The target, an excisionase from Clostridia: MSYETVPGKETDPSRDQKYESPLMTFEEFLAYLKIGRTKGRELTRNPNYRFVVRIGRKVMVHKELLDDYLKKAAKYGLDI

The starting nanobody (VHH): QVQLQESGGGLVQAGGSLRLSCAASGRTSSNYPMGWFRQAPGKEREFVTAIRWSGVPSNYADSVKGRFTISRDNAKNTAYLQMNSLKPEDTAVYYCAGISLDTSGPGVIYKYWGQGTQVTVSS

Predicted structure:
Amino acid sequence: MSYETVPGKETDPSRDQKYESPLMTFEEFLAYLKIGRTKGRELTRNPNYRFVVRIGRKVMVHKELLDDYLKKAAKYGLDI
Amino acid sequence: QVQLQESGGGLVQAGGSLRLSCAASGRTSSNYPMGWFRQAPGKEREFVTAIRWSGVPSNYADSVKGRFTISRDNAKNTAYLQMNSLKPEDTAVYYCAGISLDTSGPGVIYKYWGQGTQVTVSS
Repeated sequence: MSYETVPGKETDPSRDQKYESPLMTFEEFLAYLKIGRTKGRELTRNPNYRFVVRIGRKVMVHKELLDDYLKKAAKYGLDI
Repeated sequence: QVQLQESGGGLVQAGGSLRLSCAASGRTSSNYPMGWFRQAPGKEREFVTAIRWSGVPSNYADSVKGRFTISRDNAKNTAYLQMNSLKPEDTAVYYCAGISLDTSGPGVIYKYWGQGTQVTVSS
């Protein structure tokens, strides 16, 4: 019997793959934009910003929606 | 409610200049960027340029860079488009717009359009 690598039976302790999340935590969002907590809270509390996702009590930021908004803000001169 | 009125369009020979104005009237609760768009017959409306409330231009379409300059005078609630070195390809109806956040999705909603002003550049 020939096989290439067969997951699950082998001694690979890292067989679980990390899935990239479309969501950033609040701290990741601050680091991504290089902004402070006060500005970050202002942005995530503004209901006009559709890149904010709430999961229970956690505030998360959808990265692709944020990037799309940033491109449009730069093009049209919308301040954040 | 905000109303936008364009003016300054007309017929000009290639190489000439025109200055468009967009006067805003009425009340608004926030300060928005203003922009210029244009639409030639049989074509889709295209972005030309926009300017921040601060008076700093945000972008120019590649086809107009170096020839067109946007400015604004917030005391008069007016935006201007100085168009130099005009070409026949600049022939279009020019529309002013107020530019705001899209509260229904990730896009930008242009809340207020003017009626447009015709610019015709003859060869």

The site on the target comprised the loop residues N46, N48, Y49, R50 and F51, the helical residues Y69, K71, K72, A74, K75 and Y76, and the loop residues G77 and L78 beyond them. Numbering is sequential along each chain, with no antibody scheme. All structures and binding effects here were computed, not measured, and may be mistaken. Each round mutated the baseline, the best binder up to that point, beginning with a design that could not be placed reliably on the target.

The first round combined R52L in CDR2 with T103E in CDR3, removing a positive charge and adding a negative one. Neither original residue had a known partner. The variant was inferior by the score and was dropped. Its placement was still uncertain, so no contact could explain the result.

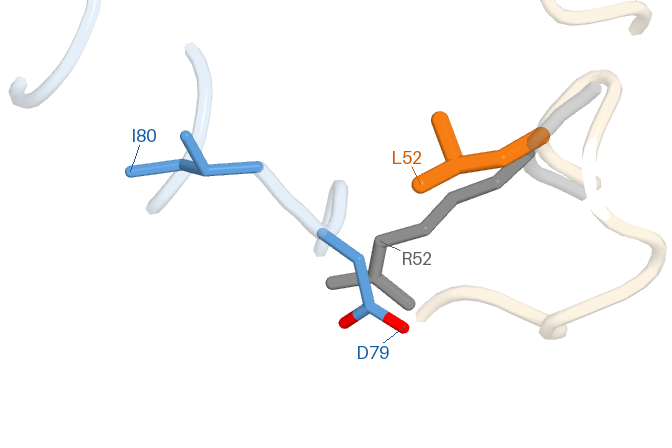
R52L near target D79 and I80 in superimposed designs, with the old side chain in gray, the new one in orange and target residues in blue. In every panel, a dashed line is a polar contact in that particular model; only those that persist from model to model count as bonds in the text.

L101I and S104D came next, both at CDR3 positions with no established contacts. Predicted affinity fell. The variant found no dependable binding mode either, and the effects of the branched side chain and the added acid could not be separated.

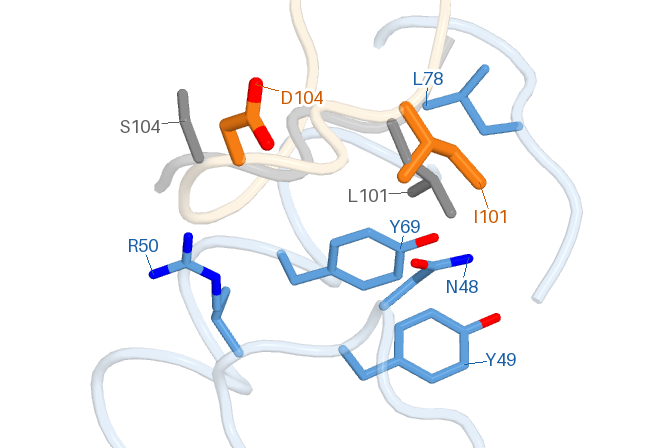
L101I and S104D with target N48, Y49, R50, Y69 and L78.

Round three replaced two valines with larger residues, V56R in CDR2 and V108Y in CDR3. What the valines touched was unknown. This pair was expected to hurt, and with the complex still unresolved there was no structural explanation. The starting design remained the baseline.

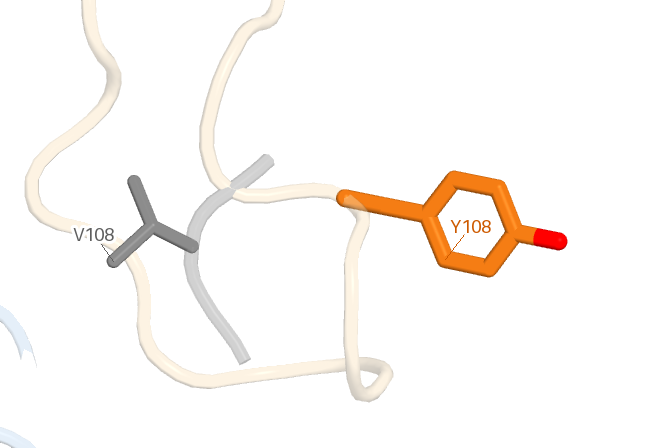
V108Y in superimposed designs, with no target residue close enough to show.

In round four, N59W in CDR2 and K111F in CDR3 put aromatic rings in place of two polar residues, again without known partners. The result was expected to be a stronger binder and became the baseline. It also had a defined position on the target: W59 lay against target A74 and K75, and F111 against target Y76. The rings probably anchored the binder by covering nonpolar surface on the helix, including the hydrocarbon stem of the lysine, though neither mutation was tested alone.

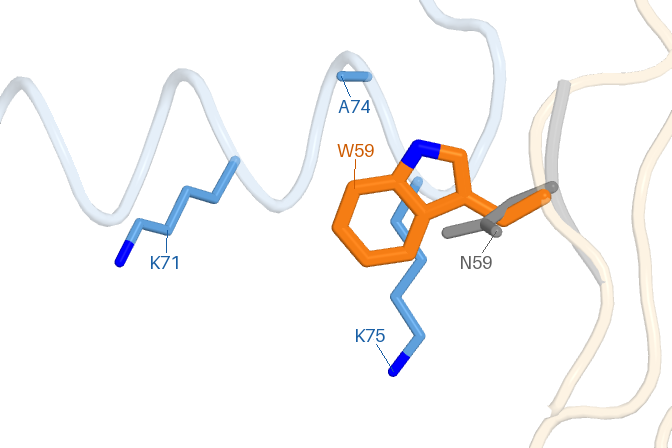
N59W with target K71, A74 and K75, the two designs superimposed.

Round five paired P33I in CDR1 with G107D in CDR3. P33 had rested on target Y76, G77 and L78, while G107 only grazed target N48 and Y69. Predicted affinity fell sharply, and the pair was discarded. The binder no longer had a reliable placement. Losing the close fit of the proline was a plausible cause, but this round alone could not assign it.

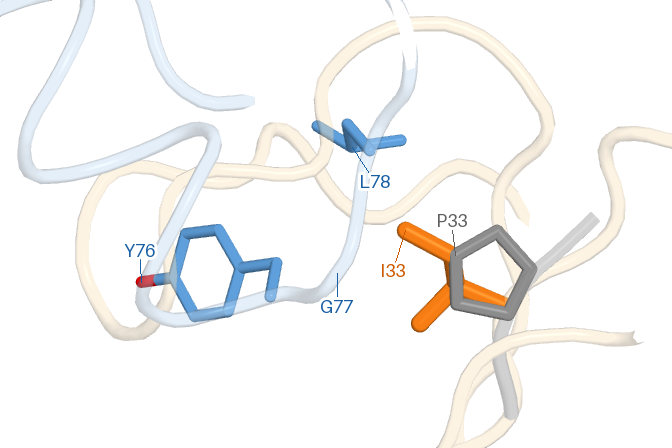
P33I with target Y76, G77 and L78, the two designs superimposed.

G107D was then tried by itself, replacing the same glycine at the fringe of target N48 and Y69. The score was essentially unchanged, and the mutation was not kept. D107 only brushed target R50, so the opposite charges apparently gained little from each other. This pointed to P33I as the main problem in round five.

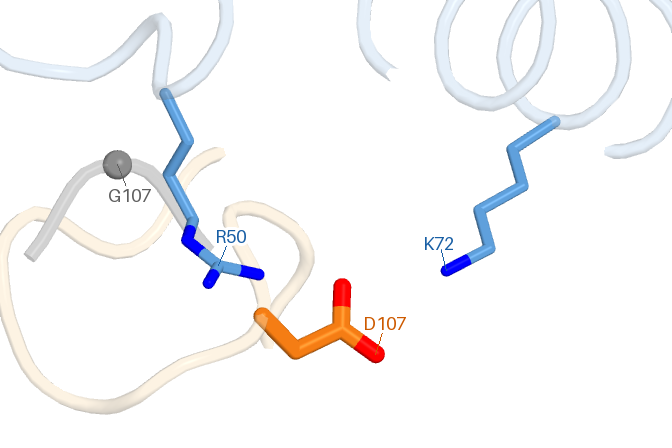
G107D with target R50 and K72, the two designs superimposed.

Round seven combined G107D with G105Y, also in CDR3, where G105 had made only a glancing contact with target N48. This variant was superior by the score, and both mutations were carried forward. Y105 settled against target N48, while D107 now lay against target Y49, R50, F51 and Y69 and hydrogen-bonded to the backbone of R50. The rest of the loop adjusted: L101 moved from target Y69 to L78, the S104 backbone bonded to target N48, and P106 met target Y49. Since D107 alone had been neutral, the tyrosine probably helped the loop adopt a shape in which the aspartate could engage.

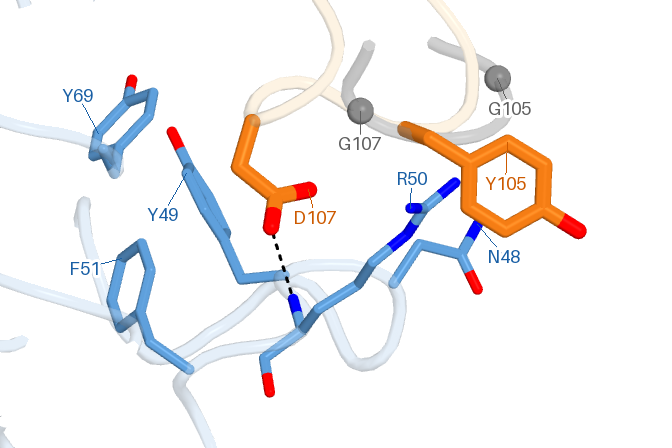
G105Y and G107D with target N48, Y49, R50, F51 and Y69, the two designs superimposed.

Round eight tested I109P in CDR3, where the isoleucine sat against target Y76 and L78. Predicted affinity hardly moved, so the baseline stood. P109 touched target K72 and Y76, and the backbone of binder P106 lost a hydrogen bond to target Y69. The gains and losses may simply have cancelled.

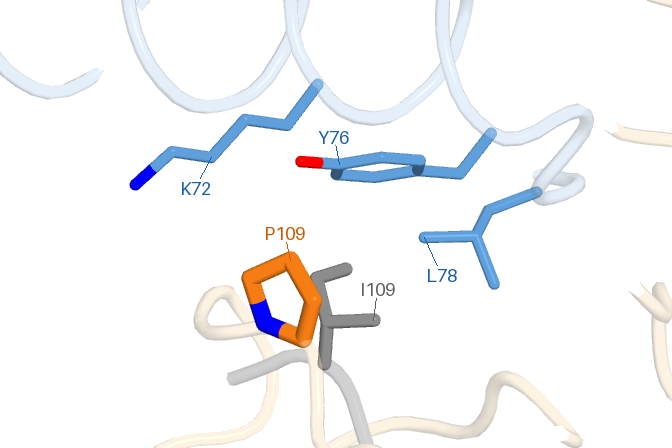
I109P with target K72, Y76 and L78.

I99W and S100Y enlarged two neighbors at the start of CDR3. I99 had contacted target Y76 and L78, and S100 had just reached L78. The variant was expected to be a weaker binder and was set aside. W99 stayed on target Y76 and hydrogen-bonded to its backbone, and the D107 backbone gained a bond to target K72, but Y100 found no lasting partner. Binder F37 and A50 both lost target Y76, and W59 lost target K71. The added bulk may have pried apart the pocket around Y76, at a cost the new bonds did not repay.

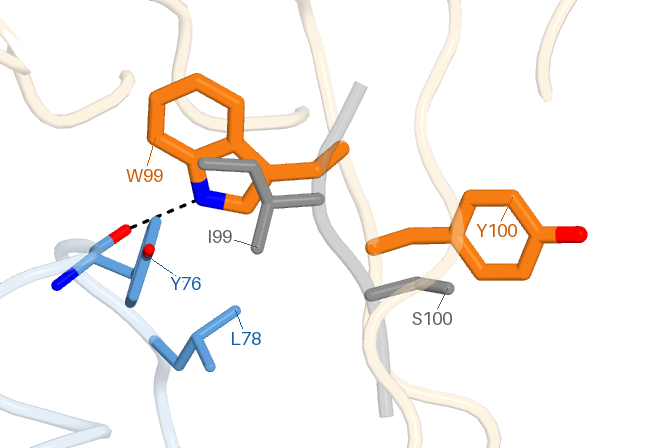
I99W and S100Y with target Y76 and L78.

In round ten, L101V shortened a CDR3 side chain that leaned on target L78. It was expected to hurt and was not adopted. V101 still touched L78, so the contacts did not explain the decline. Both valine and the isoleucine of round two branch next to the backbone, which might suit this loop poorly, although the isoleucine was never tested alone.

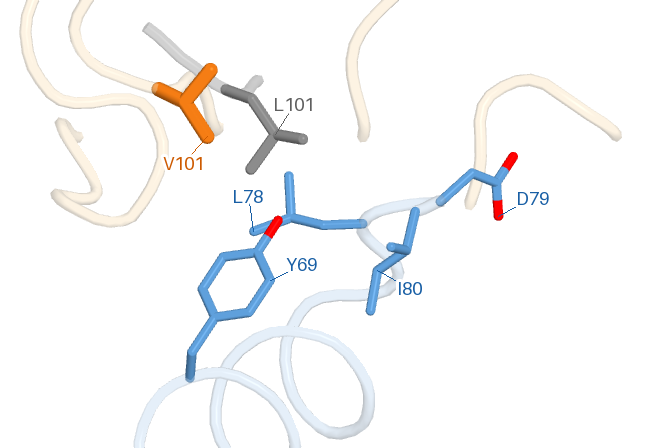
L101V with target Y69, L78, D79 and I80.

Round eleven tried L101P, replacing the same leucine beside target L78. Predicted affinity rose, and the proline entered the baseline. P101 scarcely reached L78, and binder V108 gained a contact with target R50. Meanwhile W59 lost target K71, and both S104 and Y105 let go of target N48. Added contact was therefore an unlikely explanation. Together with the valine result, this suggested that backbone shape mattered more at position 101 than touching L78.

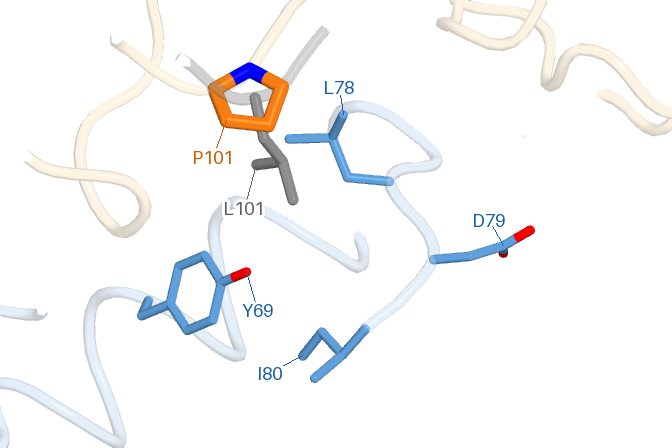
L101P with target Y69, L78, D79 and I80.

W53R changed a CDR2 tryptophan that had no persistent contact with the target. The variant was far inferior by the score, and W53 was retained. With arginine there, the binder could not be positioned with any certainty. No direct contact accounted for this, but the tryptophan may have supported the binder's own loops.

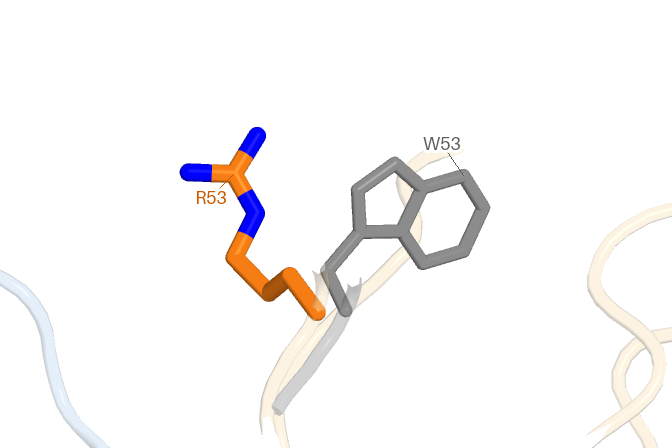
W53R in superimposed designs, with no target residue close enough to show.

Round thirteen made Y110K, at a CDR3 tyrosine that likewise had no regular partner on the target. This mutation was expected to help, and it was kept. K110 did not engage the target either, so any benefit was presumably indirect, perhaps through the conformation of the loop.

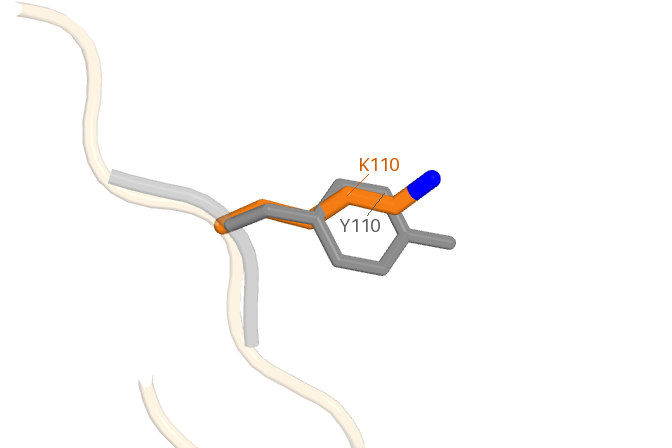
Y110K, with no target residue close enough to show.

I109P returned in round fourteen, when the isoleucine was in contact with target K72 and L78. The variant was superior by the score and became the baseline. As in round eight, P109 lay against target K72 and Y76, but this time it added Y76 and no contact was lost elsewhere in the binder. The baseline had acquired P101 and K110 in between, so the value of this proline seemed to depend on the surrounding loop.

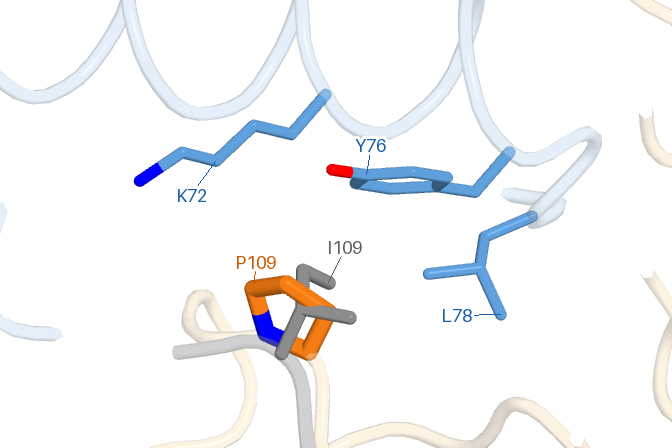
I109P with target K72, Y76 and L78.

F111Y added a hydroxyl to the CDR3 ring that rested on target Y76. Predicted affinity fell, and phenylalanine stayed. Y111 preserved the contact and even formed a hydrogen bond to Y76. That bond may not have covered the cost of taking a polar group out of water.

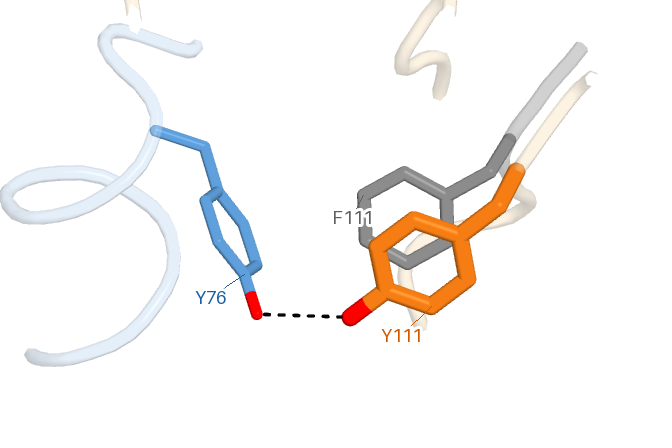
F111Y with target Y76.

Round sixteen joined S58I in CDR2 with P106V in CDR3. S58 had hydrogen-bonded to the backbone of target K75 and touched target Y76, while P106 lay against target N48 and Y49. The variant was expected to be a much weaker binder and was rejected. It had no trustworthy placement. Isoleucine cannot make the serine's side-chain hydrogen bond, and valine lacks the proline's backbone constraint, so either or both could have been responsible.

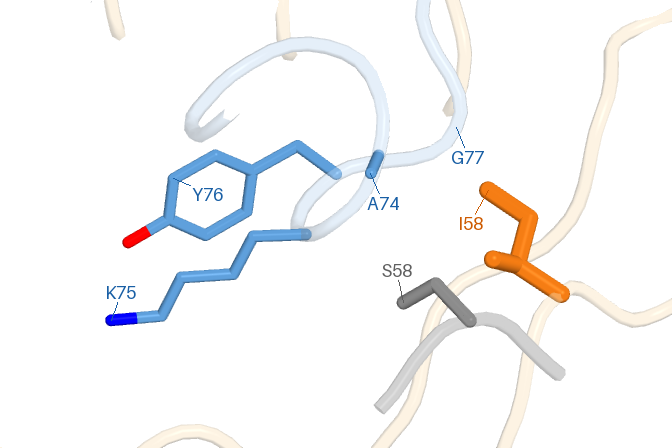
S58I with target A74, K75, Y76 and G77.

Y105G restored the original CDR3 glycine in place of a tyrosine that by then rested on target R50. Predicted affinity dropped steeply, and Y105 was kept. G105 made no lasting contact, P106 left target N48 and Y49, and W59 lost a contact it had regained with target K71. New contacts from T103 to target Y49, the P106 backbone to target R50, and V108 to target Y69 did not compensate. The rearrangement supported the idea that the tyrosine held the loop in place as well as covering target surface.

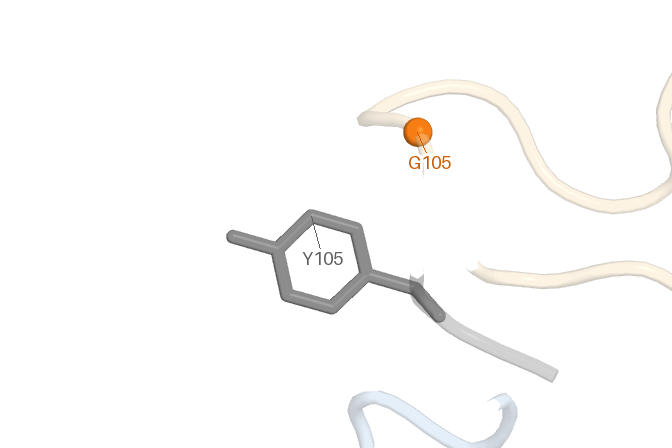
Y105G in superimposed designs, with no target residue close enough to show.

In round eighteen, P33L replaced the CDR1 proline lying on target Y76, G77 and L78. It was expected to hurt badly and was discarded. As with P33I, the binder lost its defined position. Both replacements were hydrophobic, which suggested that the site needed proline's compact ring or fixed backbone, and that nonpolar character was not enough.

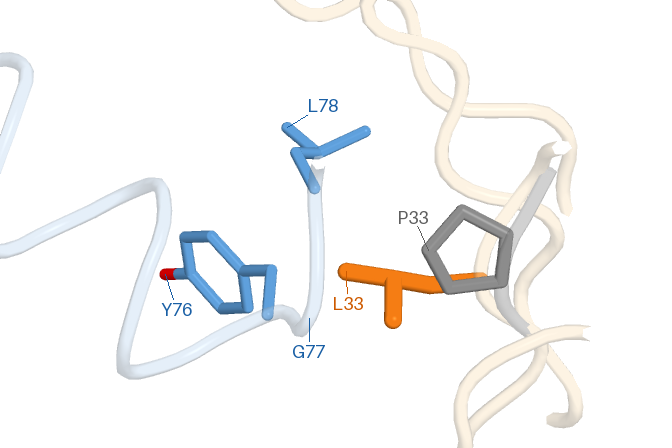
P33L with target Y76, G77 and L78, the two designs superimposed.

The best design was the one from round fourteen, carrying N59W, L101P, G105Y, G107D, I109P, Y110K and K111F. It was far superior to the start by the score, and its interface was predicted with confidence.

Its sequence: QVQLQESGGGLVQAGGSLRLSCAASGRTSSNYPMGWFRQAPGKEREFVTAIRWSGVPSWYADSVKGRFTISRDNAKNTAYLQMNSLKPEDTAVYYCAGISPDTSYPDVPKFYWGQGTQVTVSS

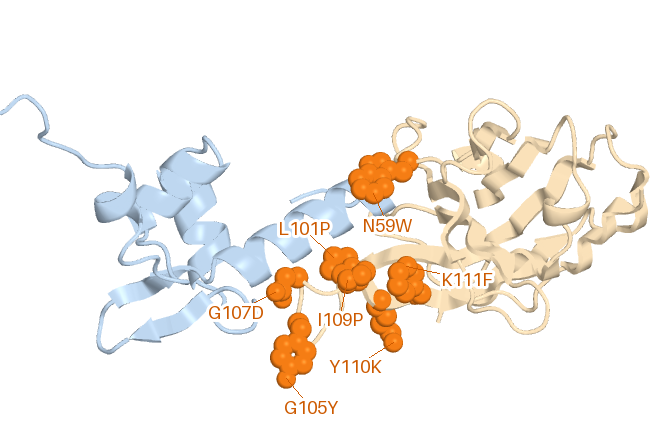
The whole final complex, with the target in pale blue, the binder in pale orange and the mutated side chains as orange spheres.

The predictions favored, above all, a close-fitting and largely nonpolar pocket around target Y76. The binder formed it from P33, framework residues F37 and F47, A50, S58, I99, P109 and F111. Proline was preferred at 33 and phenylalanine over tyrosine at 111. Beside the pocket, binder R52 touched target G77, the small polar S58 bonded to the backbone of target K75, and the broad ring of W59 covered target K71, A74 and K75.

The predictions also favored a second grip on target N48 to F51, made by binder Y105, P106, D107 and V108. This called for an aromatic ring at 105, with the aspartate at 107 reaching the backbone of target R50 when that ring was present. Prolines at 101 and, in the later loop, 109 were preferred, as were W53 and K110 despite their lack of steady target contact. The changes to avoid were larger aliphatic residues at 33, arginine at 53, valine at 101, glycine at 105, paired aromatic bulk at 99 and 100, and replacing S58 and P106 together. An extra hydrogen bond did not by itself raise predicted affinity, and preserving the fit around target Y76 and the shape of CDR3 appeared to matter more.